The target was a barstar (barnase inhibitor) domain-containing protein.

Target sequence: MTDHVVTLDLDGVTDKAGLMDRCARALELPDWFGRNWDALADSLGDRSVRPEGSADQELLLVVRNWRPYAEARPDEWAIAQEVFTEASEGATGLTVALALGRPLP

Starting binder sequence: MTIREFVEKLREMLKSNIYHLREILRHIRRYETGAIDGSTLLKQLAPLVTSEQKKAITRYAIQVIRDELAQ

Folding the sequences together gives this model.
């Protein structure tokens, strides 16, 4: 089985709008994506809106550089984490994984 | 959950992957020693583990993150 791996890089993201933009770019979401939490949840649960060539594959979305956003916007981050977790628990072929930092020696 | 506990959880869960075990343990050790970061670890483990194992790895990482943010 071949996984398709996509990186969601949150470097420089400071709010919900920035998060939605990064998600839309990473997942190649169409222009009609509503850019709200419900729309994101629907998109993550819908195999038909995956990046080209990945609809039949397991998709791993690796989220990096999320800590500054999580610390600046903890309430939005809590919602985002729930959206990501629900998408990963579904039968959608998508797993969203938060990248941990490098261990300190 | 600490990062050390995270690494231990990974070793315990993934030791059942007999066909890829040597490779899996190498990647985990490289992460543990700081040779690779968490993003690289995830990318290297992904083709070696099952979808259910990927979900479990995600849940462990979330526990580390929540504990770090609560401090």
């Amino acid at each position: 089985m071949t996984d398709h791996v996509v990186t969601l890089d949150l470097d420089g993201v400071t709010d919900k709008a920035g998060l939605m933009d990064r998600c839309a770019r990473a997942l190649e979401l169409p222009d009609w994506f509503g850019r709200n939490w419900d729309a994101l949840a629907d998109s993550l649960g819908d195999r038909s809106v995956r990046p080209e060539g990945s609809a039949d594959q397991e998709l791993l979305l690796v989220v990096r550089n999320w800590r500054p956003y999580a610390e600046a916007r903890p309430d939005e981050w809590a919602i985002a984490q729930e959206v990501f977790t629900e998408a990963s628990e579904g039968a959608t072929g998508l797993t969203v994984a938060l990248a941990l930092g490098r261990p300190l020696p | 959950m600490t990062i050390r506990e995270f690494v231990e959880k990974l070793r315990e869960m993934l030791k059942s992957n007999i066909y890829h075990l040597r490779e899996i343990l190498r990647h985990i050790r490289r992460y543990e020693t700081g040779a690779i970061d968490g993003s690289t670890l995830l990318k290297q483990l992904a083709p070696l583990v099952t979808s259910e194992q990927k979900k479990a790895i995600t849940r462990y990482a979330i526990q580390v993150i929540r504990d770090e943010l609560a401090q």

All structures and binding outcomes described here were computed, and none was measured.

## Trial 1: Ile65→Ser

In the starting design, the first parent, Ile65 on binder helix 4 lay against target Trp66, Leu98 and Leu100. With Ile65→Ser, predicted binding came out far stronger, and this variant became the parent. Serine kept only the Trp66 contact, but others appeared, including binder Tyr31 against target Gly101 and binder Ser39 against target Arg64. Isoleucine had probably been too bulky to let the binder settle.

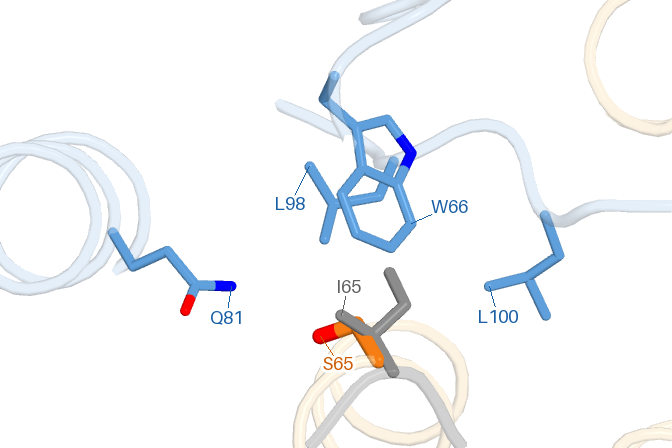
Ile65→Ser, with the old side chain in gray, the new one in orange, and target Trp66, Gln81, Leu98 and Leu100 in blue. Dashes in these pictures mark polar contacts in a single prediction; some don't hold up in repeat predictions, and the text doesn't count them.

## Trial 2: Ile62→Met and Ser65→Ala

On binder helix 4, Ile62 only grazed target Gln81, Thr85 and Leu98, while Ser65 rested on target Trp66. Together, Ile62→Met and Ser65→Ala were expected to raise affinity, and both were carried forward. Methionine packed against target Gln81, Phe84 and Leu98, with a backbone hydrogen bond to Gln81, and alanine stayed on Trp66. The flexible methionine may have fitted this surface better, although neither change was tested alone.

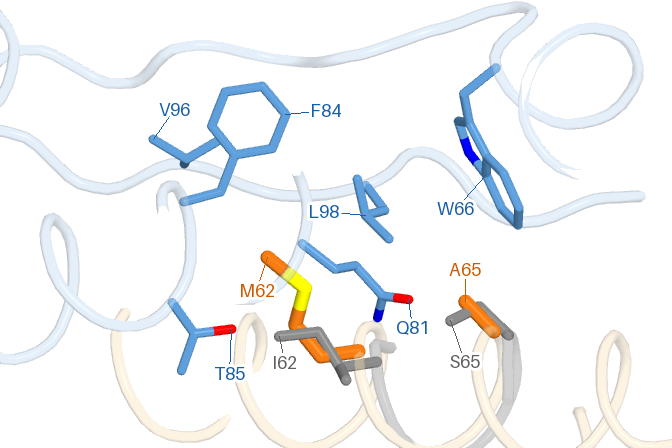
Ile62→Met and Ser65→Ala beside target Trp66, Gln81, Phe84 and Leu98.

## Trial 3: Glu68→Arg

Binder Glu68, near the end of helix 4, formed a salt bridge with target Arg67. With Glu68→Arg installed, the design was predicted to be a far inferior binder, and the parent was kept. The new arginine sat close to Arg67, so attraction had probably given way to repulsion between positive charges.

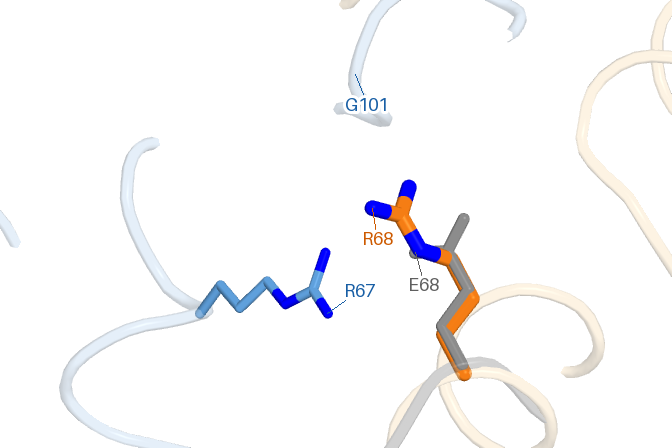
Glu68→Arg with target Arg67 and Gly101.

## Trial 4: Thr58→Lys and Glu68→Leu

Thr58 on binder helix 4 touched target Thr95, and binder Glu68 paired with target Arg67. With Thr58→Lys and Glu68→Leu, modelled binding came out far weaker than for the parent, and both were dropped. The variant could not be placed reliably on the target. Leucine cannot form a salt bridge, and lysine may have crowded the target strand around Thr95, but their effects could not be separated.

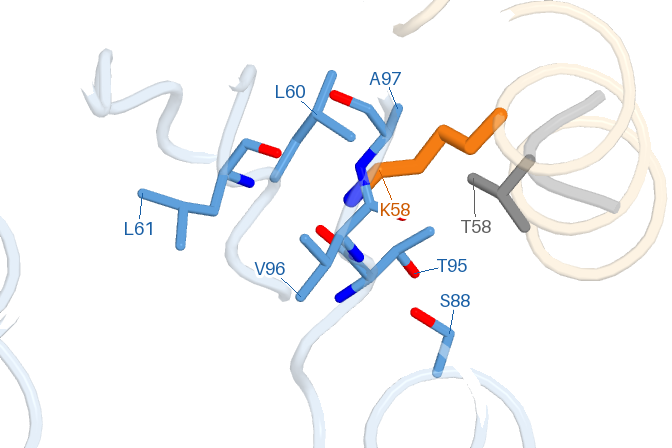
Thr58→Lys, laid onto the parent's pose, near target Leu60, Ser88, Thr95 and Ala97.

## Trial 5: Arg66→Glu and Glu68→Tyr

Along binder helix 4, Arg66 hydrogen-bonded to target Thr85, and Glu68 held its salt bridge to target Arg67. Arg66→Glu with Glu68→Tyr was expected to lower affinity, so the parent stood. The new glutamate merely brushed target Gln81, while tyrosine lay against target Arg67 and hydrogen-bonded to target Glu71. These contacts apparently did not make up for those lost, though either change could have been responsible.

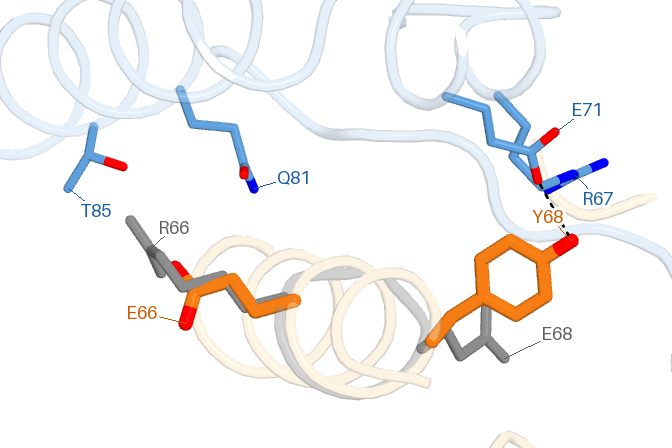
Arg66→Glu and Glu68→Tyr with target Arg67, Glu71, Gln81 and Thr85.

## Trial 6: Ala61→Thr

Ala61 on binder helix 4 sat against target Leu100. With Ala61→Thr installed, the design was predicted to be a roughly equivalent binder, and the change was not adopted. Threonine kept that contact, touched target Leu98 and hydrogen-bonded to its backbone. Binder Leu42 meanwhile lost contact with target Ala99, so the gains may have been offset elsewhere.

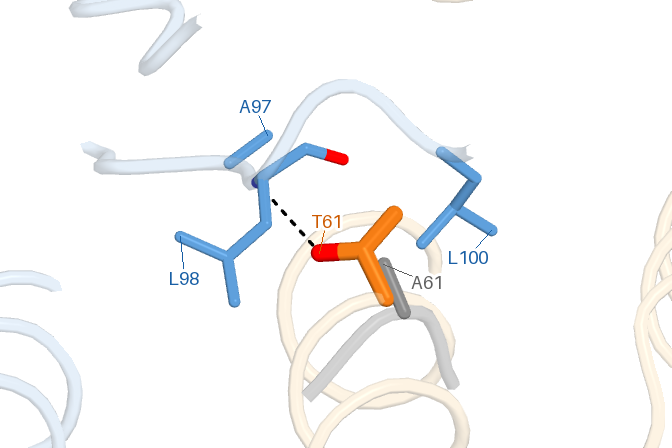
Ala61→Thr beside target Ala97, Leu98 and Leu100.

## Trial 7: Phe6→Pro and Lys55→Glu

Binder Phe6 on helix 1 leaned on target Leu100, and binder Lys55 on helix 4 skimmed target Ser88, Glu89 and Gly90. With Phe6→Pro and Lys55→Glu, computed binding came out far weaker, and the parent remained. No dependable bound structure emerged. Proline could have disrupted helix 1 while removing an aromatic contact, and glutamate could have repelled target Glu89, but the trial isolated neither effect.

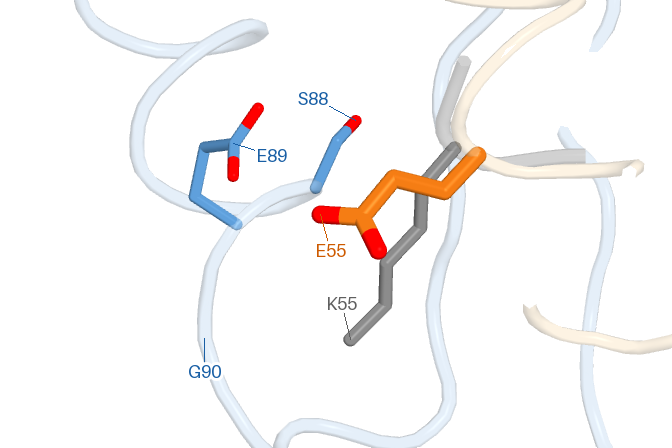
Lys55→Glu, laid onto the parent's pose, near target Ser88, Glu89 and Gly90.

## Trial 8: Leu69→His

Leu69, late in binder helix 4, contacted target Ala70. Leu69→His was expected to lower affinity sharply and was set aside. Histidine touched target Ala70 and Glu71, while farther away binder Lys43 lost its hydrogen bond to target Thr7. A polar ring may have suited this spot less than leucine, but the contacts did not clearly explain so large a drop.

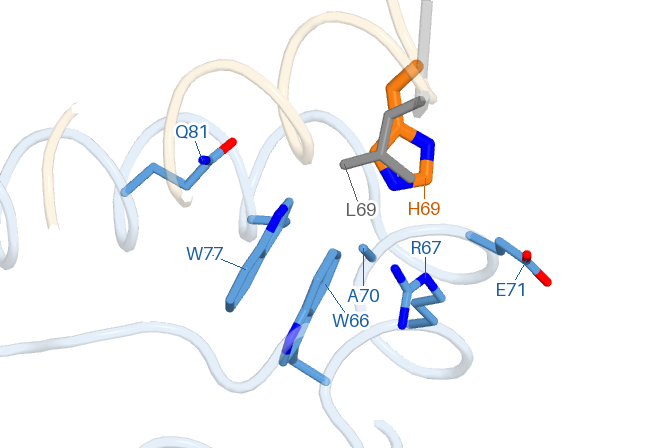
Leu69→His among target Trp66, Ala70, Glu71 and Trp77.

## Trial 9: Ala65→Leu

Ala65 on binder helix 4 rested against target Trp66. With Ala65→Leu installed, the design was predicted to be a much poorer binder, and alanine stayed. The variant's position on the target was uncertain. Taken with the earlier isoleucine, the result suggested that the space beside Trp66 was too tight for a large branched side chain, however hydrophobic.

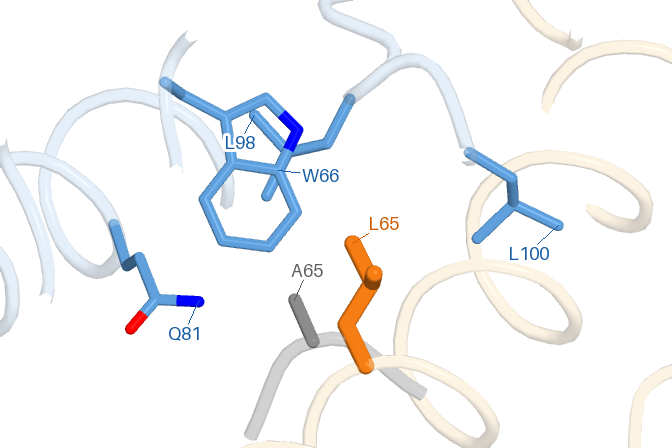
Ala65→Leu with target Trp66, Gln81, Leu98 and Leu100.

## Trial 10: Tyr31→Gln

Tyr31 on binder helix 2 lay across target Gly101 and Pro103 and hydrogen-bonded to the Gly101 backbone. With Tyr31→Gln, predicted binding came out far weaker than for the parent, which was retained. The modelled complex was too uncertain to interpret. Glutamine can also form hydrogen bonds, but it probably lacked the reach and the flat ring that suited this target loop.

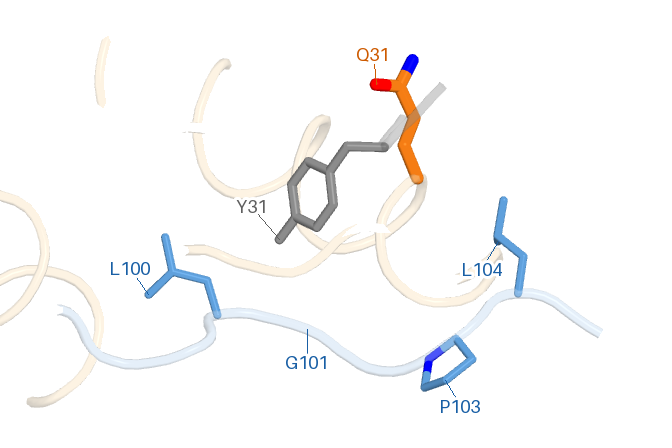
Tyr31→Gln near target Leu100, Gly101, Pro103 and Leu104.

## Trial 11: Arg66→Lys

Arg66 on binder helix 4 made a hydrogen bond to target Thr85. Arg66→Lys was expected to leave affinity essentially intact, and the parent was unchanged. Lysine gave up that bond and settled against target Gln81, which suggested that the link to Thr85 was dispensable, at least with the positive charge preserved.

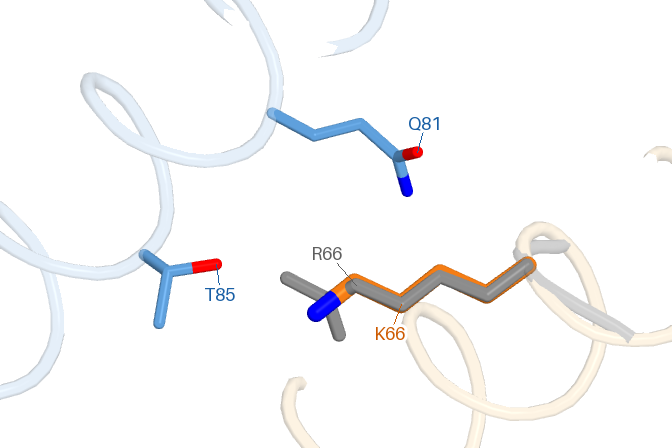
Arg66→Lys beside target Gln81 and Thr85.

## Trial 12: Thr58→Ala

Thr58 on binder helix 4 met the target at Thr95, in a strand. With Thr58→Ala installed, the design was predicted to be a superior binder, and it became the parent. Alanine contacted target Ala97 instead, while binder Lys43 lost its packing against target Val5 and binder Met62 its backbone hydrogen bond to target Gln81. The smaller side chain may have fitted the strand more closely, and alanine also favors a helix more than threonine does.

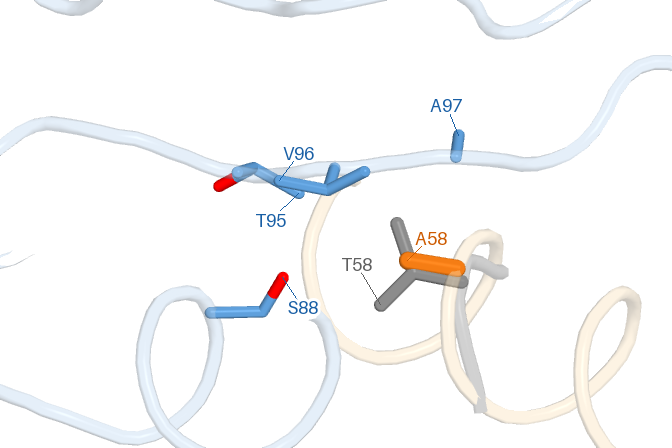
Thr58→Ala with target Ser88, Thr95, Val96 and Ala97.

## Trial 13: Gly38→Tyr

Gly38 on binder helix 3 made only slight contact with target Ala99 and Leu100. With Gly38→Tyr, modelled binding came out far weaker than for the parent, and glycine was kept. Tyrosine covered target Leu98, Ala99 and Leu100, but binder Leu42 came away from target Ala97 and Ala99, and binder Lys43 lost its bond to target Thr7. The ring probably wedged helix 3 off the target's strands.

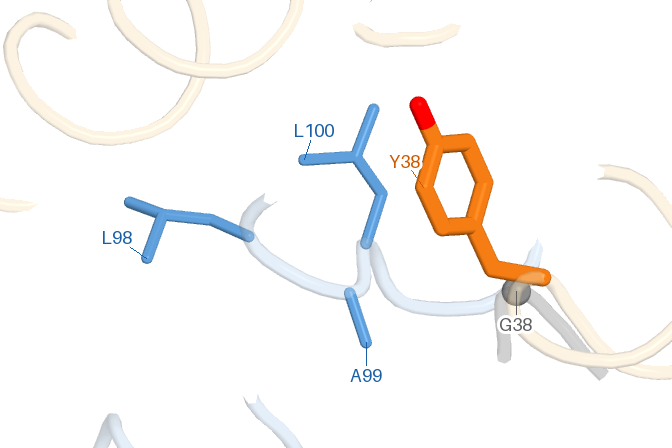
Gly38→Tyr beside target Leu98, Ala99 and Leu100.

## Trial 14: Arg4→Asn and Lys43→His

Binder Arg4 on helix 1 had no consistent contact with the target, whereas binder Lys43 on helix 3 hydrogen-bonded to target Thr7. Arg4→Asn with Lys43→His was expected to leave affinity about the same, and neither was carried forward. Asparagine just reached target Pro103 and Leu104. Histidine touched target Val5 and Val62 and preserved the Thr7 bond, so it may have filled much the same role as lysine.

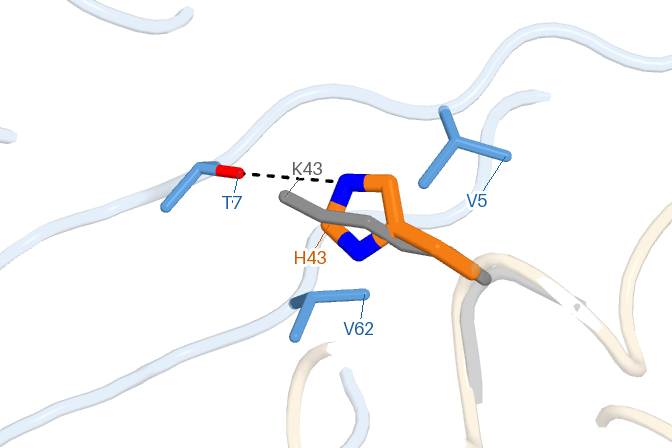
Lys43→His with target Val5, Thr7 and Val62.

## Trial 15: Val64→Leu

Val64 on binder helix 4 pressed against target Leu100. With Val64→Leu installed, the design was predicted to be a far inferior binder, and valine stayed. Leucine still touched Leu100, and contacts appeared around the start of binder helix 3, although binder Ile3 lost touch with target Gly101. The contacts did not explain the drop, but the longer side chain may have strained a close fit.

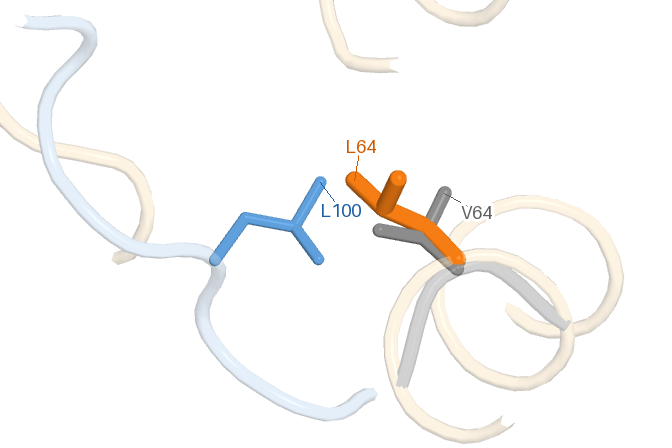
Val64→Leu next to target Leu100.

## Trial 16: Met62→Arg

Met62 on binder helix 4 lay against target Gln81 and Leu98. With Met62→Arg, computed binding came out about equal to that of the parent, which was kept. Arginine instead packed against and hydrogen-bonded to target Thr85, and formed a salt bridge with target Glu89. Polar contacts along this target helix seemed to compensate for the lost packing.

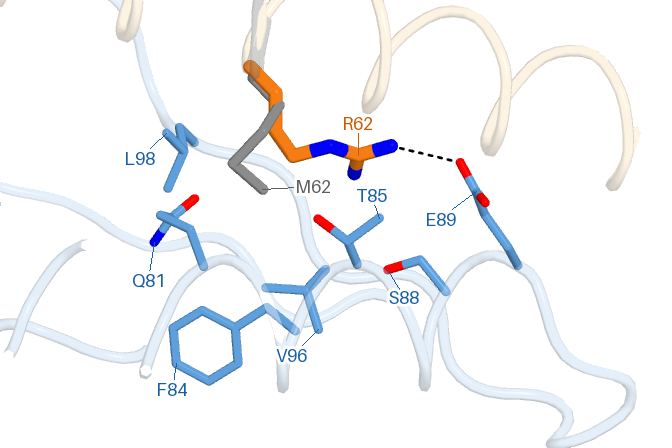
Met62→Arg among target Gln81, Thr85, Glu89 and Leu98.

## Trial 17: Ile3→Gly

Ile3, early in binder helix 1, touched target Leu100, Gly101 and Pro103. Ile3→Gly was expected to leave affinity largely intact and was not taken up. Glycine retained only a glancing contact with Pro103, implying that the isoleucine's packing against the loop had contributed little.

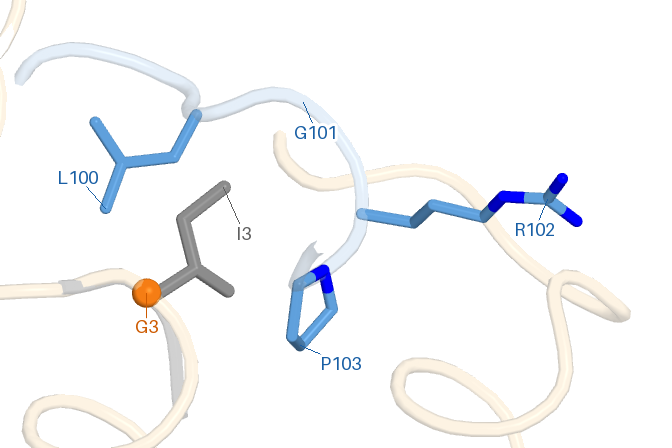
Ile3→Gly near target Leu100, Gly101, Arg102 and Pro103.

## Trial 18: Arg59→Lys

Arg59 on binder helix 4 formed a salt bridge with target Glu89. With Arg59→Lys installed, the design was predicted to be a comparable binder, and the parent stood. Lysine made no lasting contact with the target, so this salt bridge probably added little, as is common for charge pairs exposed to water.

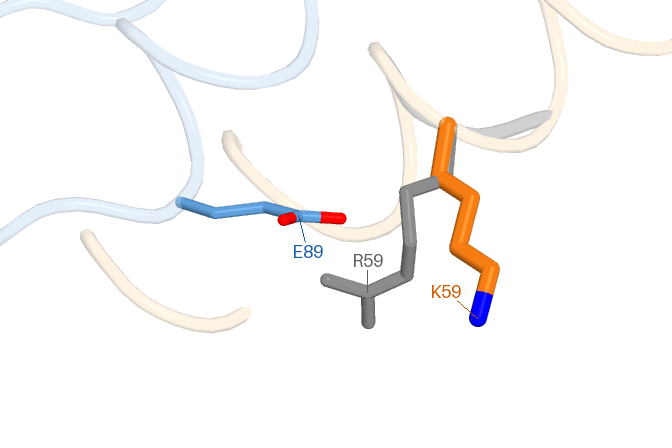
Arg59→Lys with target Glu89.

## The best design and what the predictions favored

The best design came from trial 12 and was predicted to bind far more strongly than the start. It carried Thr58→Ala, Ile62→Met and Ile65→Ala, all on binder helix 4.

Final binder sequence: MTIREFVEKLREMLKSNIYHLREILRHIRRYETGAIDGSTLLKQLAPLVTSEQKKAIARYAMQVARDELAQ

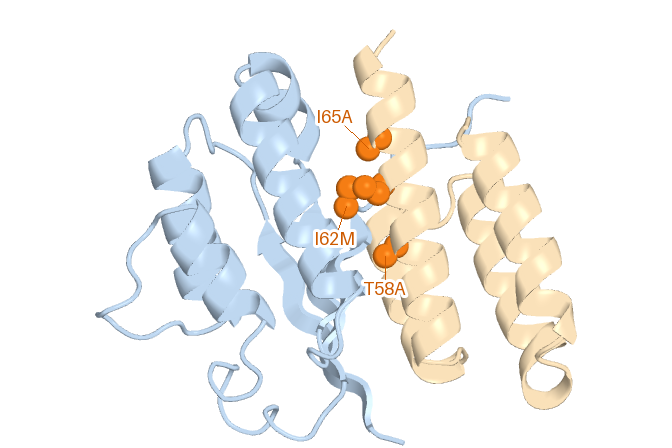
The whole final complex, with the target in pale blue, the binder in pale orange, and the side chains that differ from the start as orange spheres.

The predictions favored small side chains where the binder's helices ran close to the target: alanine or serine at 65 against target Trp66, alanine at 58 against target Ala97, and glycine over tyrosine at 38. Target Leu100 was surrounded by binder residues including Phe6, Ala61 and Val64. Threonine was tolerated at 61, but valine was strongly preferred to leucine at 64.

Around this center, the predictions favored the aromatic binder Tyr31 on target Gly101 and Pro103, the acidic binder Glu68 opposite target Arg67, and the nonpolar binder Leu69 by target Ala70. Binder Leu42 also sat on the target's strands and binder Lys54 paired with target Asp3, but neither was varied, and Phe6 was never changed alone. Binder position 62 accepted methionine or arginine, and positions 3, 4, 43, 59 and 66 each showed some latitude.

The changes to avoid, by these predictions, were added bulk at binder positions 38, 64 and 65, a positive charge at 68, histidine at 69, and loss of the tyrosine at 31. Extra contacts alone were a poor guide, since a side chain that touched more of the target could still lower predicted affinity.